# Editing a nanobody against a sigma factor domain protein

The target is an RNA polymerase sigma factor 70 region 4 type 2 domain-containing protein from Candidatus Wildermuthbacteria; the sequence used here may cover only one domain. Its binding site combines helices near the N-terminus, which carry aromatic and acidic side chains, with a loop farther along the chain.

Target sequence: MEEIRAEFSKIYDTYNGKIYRFIYLKVESREVAEDLASEVFLSVWEAYKKSQKQIQNIQAYLYQIARNAVSDHHGSKKIRTVSVEEHADIPNREDPVEEQAMISLEIERIRGVLKELNNDYQDLIIWKYLDELSYPEIAQITGKTEDTVRVGVHRAMQALKTKLTA

Starting nanobody (VHH): EVQLVESGGGLVQAGGFLRLSCELRGSTFSISNMAWFRQAPGKEREFVAGMTYSGSYTEFVKGRFTISRDNAKSTVYLQMSSLKPEDTAIYFCARVFAARYLSRPSFADYWGRGTQVTVSS

Computed backbone of the complex, before any changes:
């Protein structure tokens, strides 16, 4: 149990920022992104606890869950679900380090443009250029061939360039 | 190695106040959800307060305990006021990996060693 918890904590430390950013770029608020990122890591934790499962590609597994969580969020309801009923007022606390550590001003600028692209293009741009994943890594997330991924990334970048110059 | 280092506990008279601090070392604080729990002798750990990295929070000791965080110092705080003898306990800091379940100790992946708070009547 402690060994499984330690291994999970390394996964959380390595990926939570990236998973949160991936979701944040695709949803309406920081609170929704935080809730969905929590669901992603809960799913991984439950899988580790239940079977000590051999998750052979944790990166692909995490992004598959995250992609599905975003899709379920958009497809099932247009109304945002607030999960924390016991919350009172939330004090505003400004923290420049928090903004730089997780979401930069440059990321905030492209968020609006990315949302104008179809979901597949958004994913490919985030994975290839923000997360710097290789084509084989992206192929493992999507279940597509590397050649299909290369063509998709090219098309996604052209669509992005068109939006940035419009 | 990840460590949670609590400080600020001690002996205080009823009606008094204390400020607990917990510094996260060896991991990224700005993406960490943090919570305070307490445990009195012979009792189970109970949730006191928690705060997510987006700034959402829950406080179970209404009007008396306030949670806050300072990302520049990688530190979460528990400001305790109007202390009562029933607040006597060991207070633990934890990192919780699920923002919706700050109150669930099973979703904490790191714990501090705890700091004793004793409130005399």
């Amino acid at each position: 149990m402690e060994e499984i918890r330690a291994e999970f904590s390394k996964i959380y430390d390595t990926y939570n920022g990236k998973i949160y950013r991936f979701i944040y770029l695709k949803v309406e608020s920081r609170e929704v992104a935080e809730d969905l990122a929590s669901e992603v890591f809960l799913s991984v934790w439950e899988a580790y606890k239940k079977s000590q499962k051999q998750i052979q590609n944790i990166q692909a597994y995490l992004y598959q869950i995250a992609r599905n969580a975003v899709s379920d969020h958009h497809g099932s309801k247009k109304i945002r679900t607030v999960s924390v009923e016991e919350h009172a007022d939330i004090p505003n606390r400004e923290d420049p380090v928090e903004e730089q550590a997780m979401i930069s001003l440059e990321i905030e600028r492209i968020r609006g443009v990315l949302k104008e692209l179809n979901n597949d293009y958004q994913d490919l741009i985030i994975w290839k250029y923000l997360d710097e994943l290789s084509y084989p890594e992206i192929a493992q997330i999507t279940g597509k061939t590397e050649d299909t991924v290369r063509v998709g990334v090219h098309r996604a970048m052209q669509a992005l360039k068109t939006k940035l110059t419009a | 190695e990840v460590q949670l280092v609590e400080s600020g506990g001690g002996l205080v008279q009823a009606g008094g106040f204390l400020r607990l601090s917990c510094e996260l070392r060896g991991s990224t604080f700005s993406i960490s959800n943090m919570a305070w729990f307490r445990q009195a002798p012979g009792k189970e750990r109970e949730f006191v307060a928690g705060m997510t990295y987006s700034g959402s929070y829950t406080e179970f000791v209404k009007g008396r305990f306030t949670i806050s965080r300072d990302n520049a110092k990688s530190t979460v705080y528990l400001q305790m006021s109007s202390l009562k003898p029933e607040d006597t306990a060991i207070y633990f800091c934890a990192r919780v990996f699920a923002a919706r379940y700050l109150s669930r100790p099973s979703f904490a992946d790191y714990w501090g060693r705890g700091t004793q708070v004793t409130v005399s009547s």

All structures and binding outcomes here come from computation, not from experiment. Residues are numbered sequentially along each chain, not by an antibody scheme. Each trial makes one edit to the binder's running best and is compared with it.

## CDR3 and CDR2 along the helices

Q: What does F107Y in CDR3 do to the starting design?

A: It is predicted to boost binding and becomes the running best. Both rings rest against the target's L42 and W45. Tyrosine keeps that hydrophobic contact while adding a hydroxyl, but no new interaction appears to explain the gain.

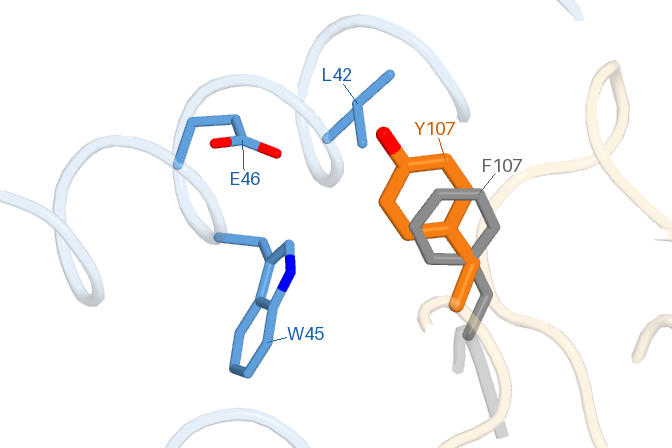
F107Y beside target L42, W45 and E46, with the old side chain gray, the new one orange and target residues blue. Here and below, any dashes link polar atoms that lie close in one sampled model; some don't hold up in repeat predictions, and the text doesn't count them.

Q: How does S54G in CDR2 fare?

A: The modelled interface deteriorates. Serine hydrogen-bonds to target E34 through both backbone and side chain, and presses against it. Glycine keeps only the backbone bond, and binder Y53 loses its own backbone bond to E34. The hydroxyl probably helps hold the loop around this carboxylate.

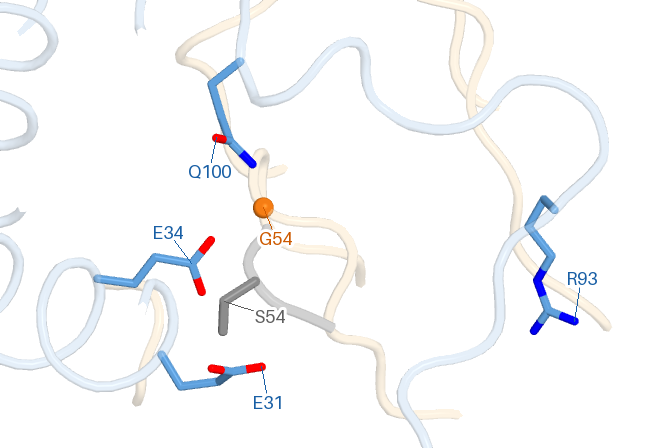
S54G with target E31, E34, R93 and Q100.

Q: What follows from R100G in CDR3?

A: Predicted binding diminishes. Arginine lies against target D35 and forms a salt bridge with E39, although the like-charged R80 is close. Glycine makes no lasting contact and the binder shifts, suggesting that the acidic partners outweigh the nearby repulsion.

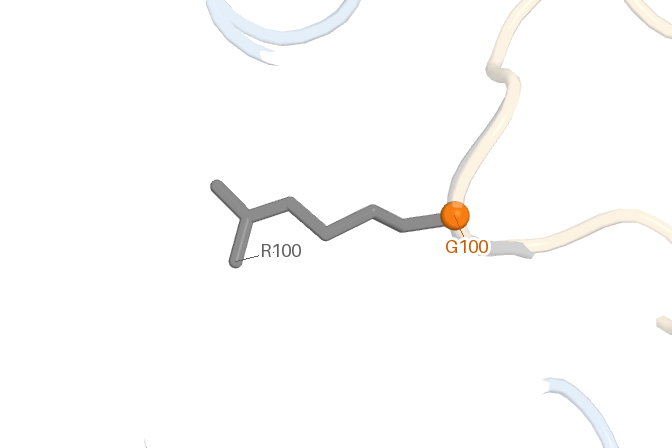
R100G, with the old binder overlaid on the new pose and no target residue near enough to draw.

Q: And Y53R, back in CDR2?

A: The modelled interface deteriorates sharply. Tyrosine sits against target Y20 and E34. Arginine touches both, adding a salt bridge to E34 and a hydrogen bond to N16, but the backbone bond to E34 goes. Binder T52 also lets go of E34, and I31 loses its backbone bond to target Y12. The new charge pair apparently cannot repay the disruption.

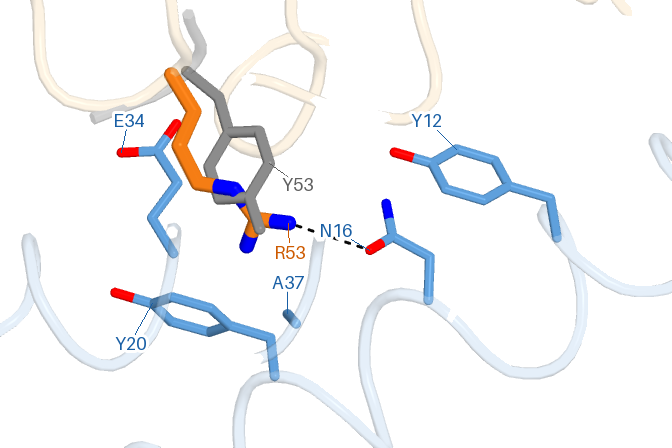
Y53R among target Y12, N16, Y20, E34 and A37.

## The CDR3 stem and the flank of CDR2

Q: What happens with A108R in CDR3?

A: It is predicted to diminish binding greatly. Alanine's backbone hydrogen-bonds to target R5, whereas the variant cannot be placed reliably on the target. A long, positive side chain near R5 may bring both crowding and repulsion.

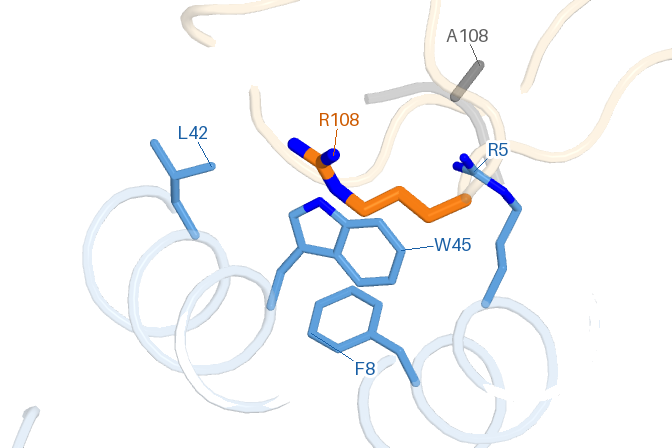
A108R overlaid on the earlier pose, near target R5, F8, L42 and W45.

Q: What is the effect of G55Y in CDR2?

A: The modelled interface deteriorates badly. Glycine just grazes target R93, and tyrosine only brushes E34 and N92. The binder moves, losing S54's packing against E34 and the backbone bonds from I31 to target Y12 and from S106 to target R5. The ring seems to displace the loop for little return.

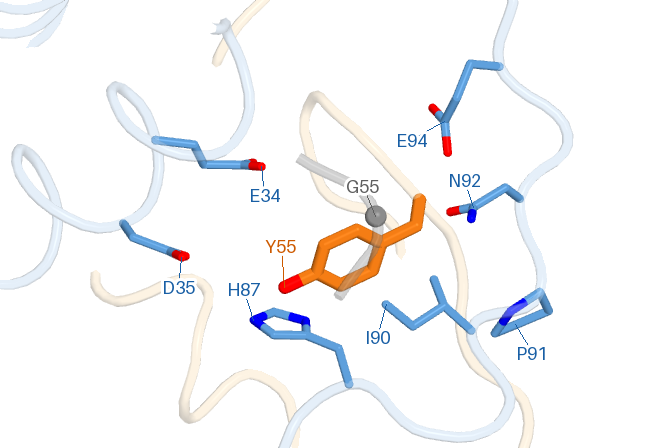
G55Y with nearby target residues including E34, D35 and N92.

Q: How does D109G in CDR3 turn out?

A: Predicted binding diminishes steeply. Aspartate nestles against target S9 and hydrogen-bonds to it; with glycine, no dependable binding arrangement emerges. Removing that bond and making the loop's base more flexible could both contribute.

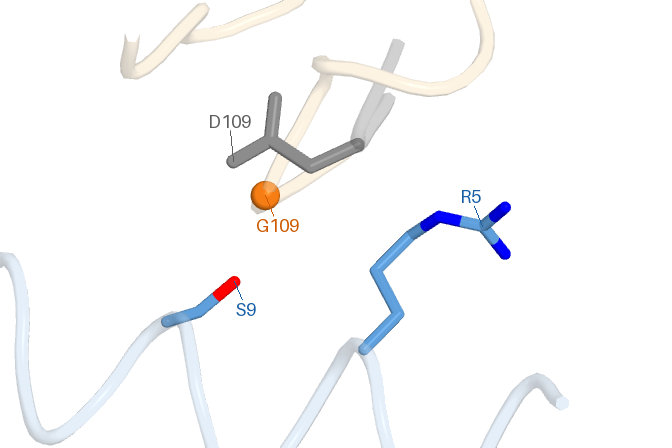
D109G beside target R5 and S9.

Q: What about T58V in CDR2?

A: This edit is predicted to diminish binding. Threonine has no consistent target partner. Valine, similar in shape but nonpolar, gains contact with target H87, while binder R100 stops packing against D35. That trade may be unfavorable, though the link between the two positions is unclear.

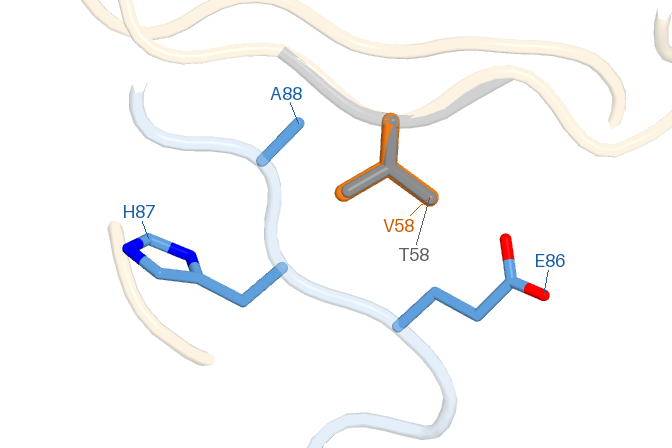
T58V near target E86, H87 and A88, with the old binder overlaid on the new pose.

Q: What does G55R do in CDR2?

A: The modelled interface deteriorates. Where glycine hardly meets the target, arginine lies against E31 and forms salt bridges with E34 and D35. But the binder shifts: its Y53 and S54 trade packing on E34 for target R30 and E31, respectively, and I31 loses its bond to Y12. As with tyrosine, a large side chain here seems to unseat the loop.

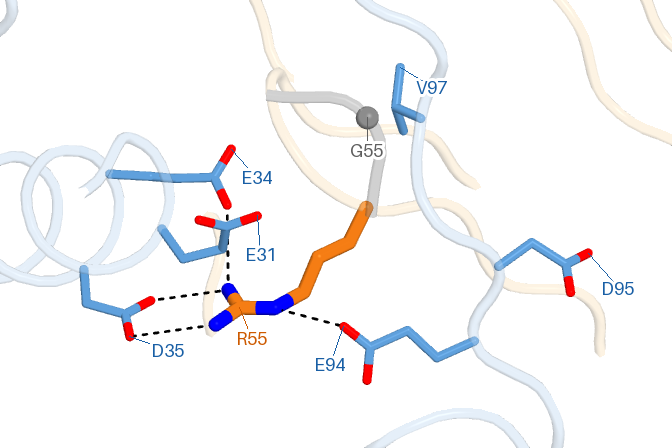
G55R near target E31, E34 and D35, with the old binder overlaid on the new pose.

Q: Where does R100Q in CDR3 lead?

A: It is predicted to diminish binding. Glutamine hydrogen-bonds to target S38 and the backbone of D35, but gives up arginine's salt bridge with E39. The binder moves, breaking the I31 bond to Y12 and S54's packing on E34. Together with the glycine result, this suggests that positive charge matters here.

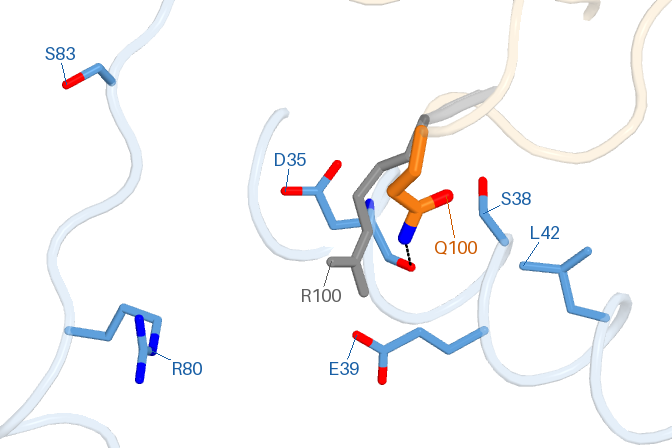
R100Q with target residues including D35, S38, E39 and R80.

## CDR3 against the N-terminal helix

Q: How does the design respond to F97H in CDR3?

A: Predicted binding diminishes dramatically. Phenylalanine fits among the target's aromatic F8, Y12 and W45, while the histidine variant finds no convincing placement. A smaller, more polar ring probably suits this hydrophobic pocket poorly.

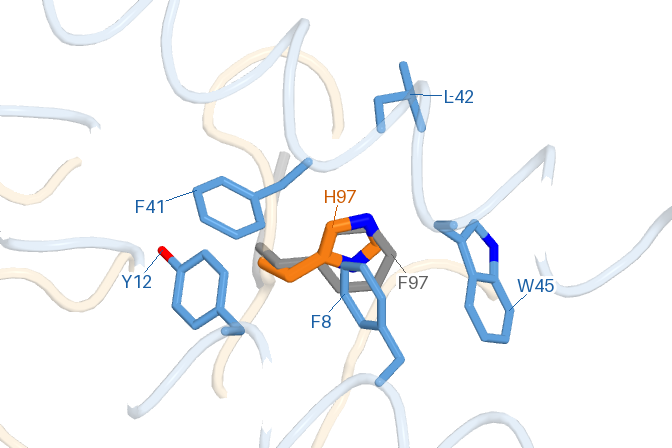
F97H overlaid on the earlier pose, among target F8, Y12, F41, L42 and W45.

Q: What comes of Y110Q in CDR3?

A: The modelled interface improves, and Y110Q joins F107Y in the running best. Tyrosine merely leans on target S9, whereas glutamine hydrogen-bonds to it, plausibly a better match for a small polar residue. Binder I31 loses its backbone bond to Y12 here too, so that loss alone is unlikely to explain the earlier declines.

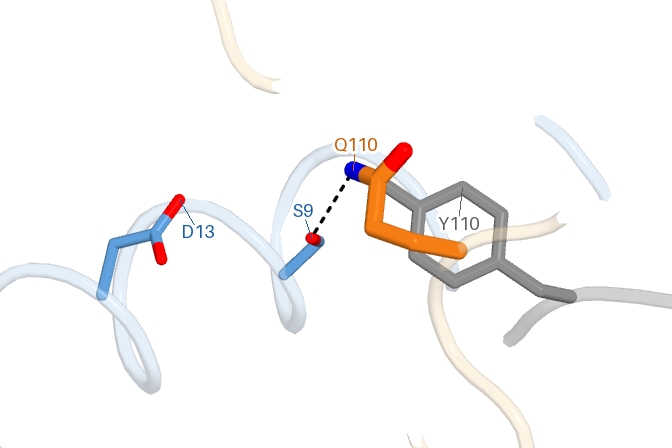
Y110Q beside target S9 and D13.

Q: And R95T, at the start of CDR3?

A: It is predicted to diminish binding severely. Arginine lies along target Y12 and forms a salt bridge with D13. With threonine, the binder's position becomes uncertain; a short, neutral side chain presumably cannot do either job.

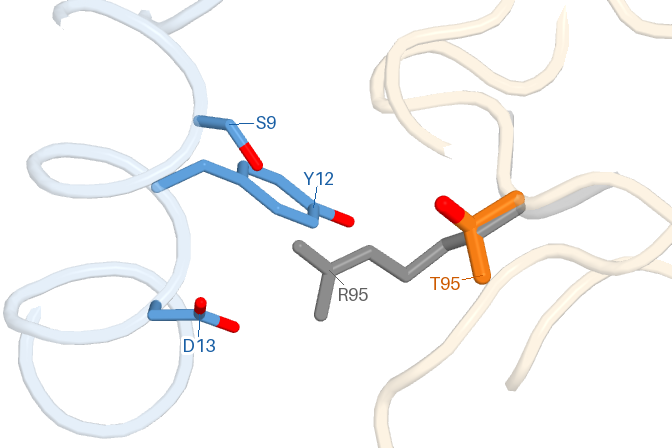
R95T overlaid on the earlier pose, near target S9, Y12 and D13.

## Around E34, the target loop and the aromatic pocket

Q: What does T52I change in CDR2?

A: The modelled interface deteriorates markedly. Threonine sits against target E34 and hydrogen-bonds to it, while isoleucine scarcely reaches it. Binder A99 loses contact with E34 and R100 its salt bridge to D35, although V2 now touches target D13. The missing hydroxyl is a likely cause.

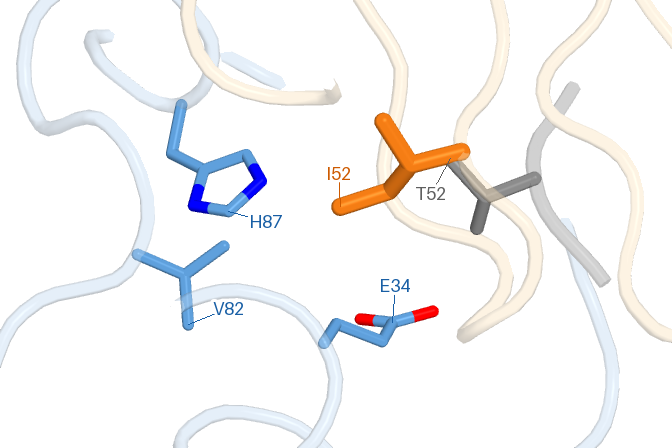
T52I with target E34, V82 and H87.

Q: How does T52E compare with the running best?

A: It is predicted to diminish binding greatly. Threonine's hydrogen bond gives way to a negative charge beside target E34. Binder N71 gains a bond to target E98, but S106 loses its bond to R5. Neither replacement can donate a side-chain hydrogen bond to E34, and glutamate probably adds repulsion.

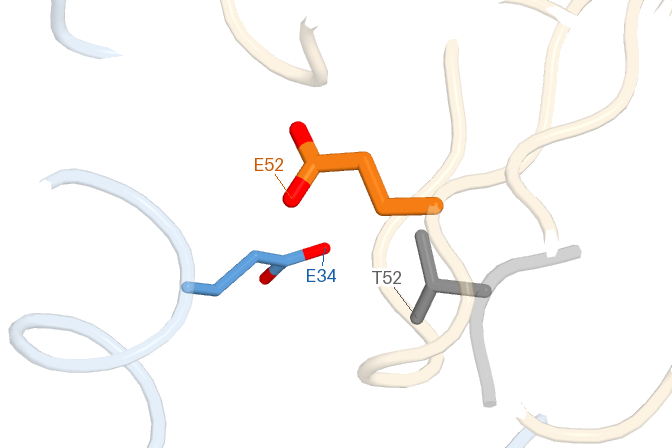
T52E beside target E34.

Q: What results from R104D in CDR3?

A: Predicted binding diminishes. Neither side chain holds a persistent target contact, so direct interactions do not explain it. Reversing the charge near an acidic stretch of the target is one possible reason.

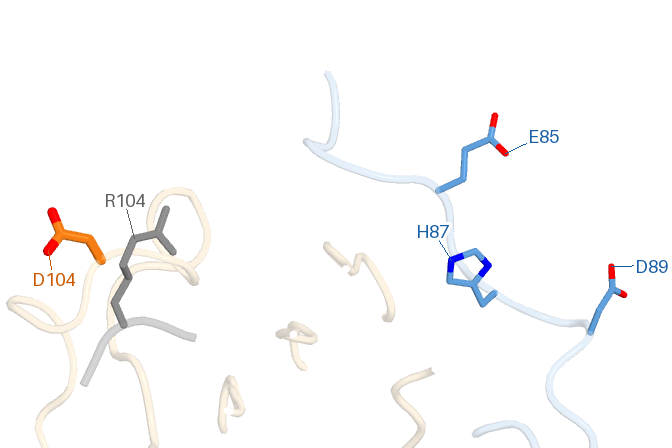
R104D with target E85, H87 and D89.

Q: What does Y57K do in CDR2?

A: The modelled interface scores about the same, and the running best stays. Tyrosine rests on target N92 and R93, with a backbone-to-backbone hydrogen bond to N92. Lysine maintains none of this, which suggests these loop contacts contribute little.

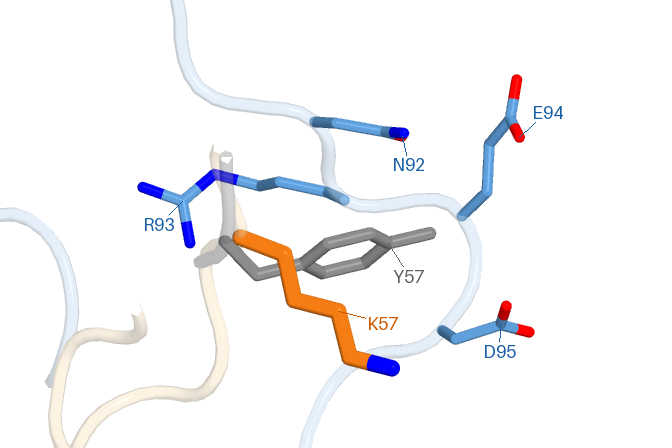
Y57K near target N92, R93, E94 and D95.

Q: How does F97S in CDR3 fare?

A: The modelled interface deteriorates drastically. In the running best, phenylalanine contacts target F8, Y12, F41, L42 and W45; serine leaves the complex without a trustworthy arrangement. Like histidine, it probably offers too little nonpolar bulk.

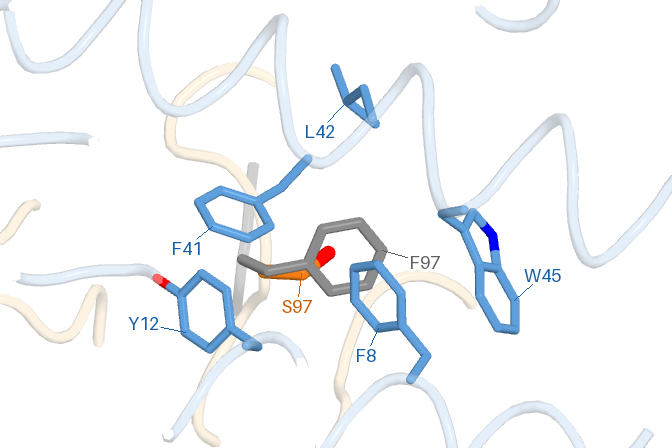
F97S overlaid on the earlier pose, among target F8, Y12, F41, L42 and W45.

## What this target wants from a binder

The best design carries F107Y+Y110Q. It is predicted to bind far better than the start, with moderate confidence in the modelled interface.

Final sequence: EVQLVESGGGLVQAGGFLRLSCELRGSTFSISNMAWFRQAPGKEREFVAGMTYSGSYTEFVKGRFTISRDNAKSTVYLQMSSLKPEDTAIYFCARVFAARYLSRPSYADQWGRGTQVTVSS

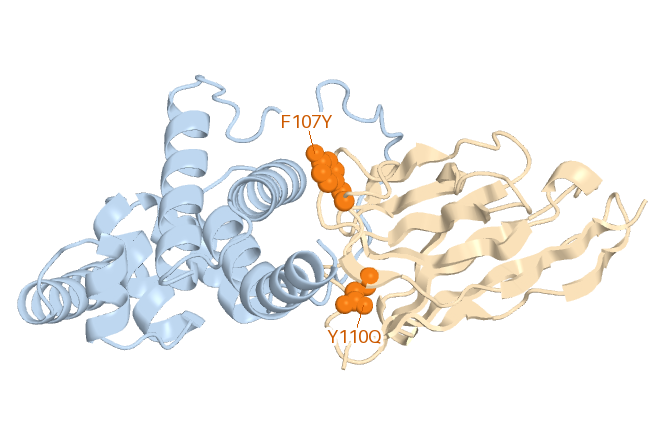
The final complex, target pale blue and binder pale orange, with the F107Y+Y110Q side chains as orange spheres.

In CDR3, the predictions favor a hydrophobic ring, F97, in the target's aromatic pocket, and Y107 against target L42 and W45. They favor arginines facing acids: binder R95 at target D13, and binder R100 at target D35 or E39. The binder's D109 and Q110 supply hydrogen bonds to target S9.

In CDR2, they favor small hydroxyl side chains, T52 and S54, around target E34, with the ring of binder Y53 against target Y20. Binder position 57 appears more tolerant.

The predictions argue against large side chains at binder position 55, arginine at 53 or 108, acids at 52 or 104, valine at 58, and polar replacements at 97. Even on this acidic surface, a new salt bridge is not favored when it disturbs the existing fit around E34.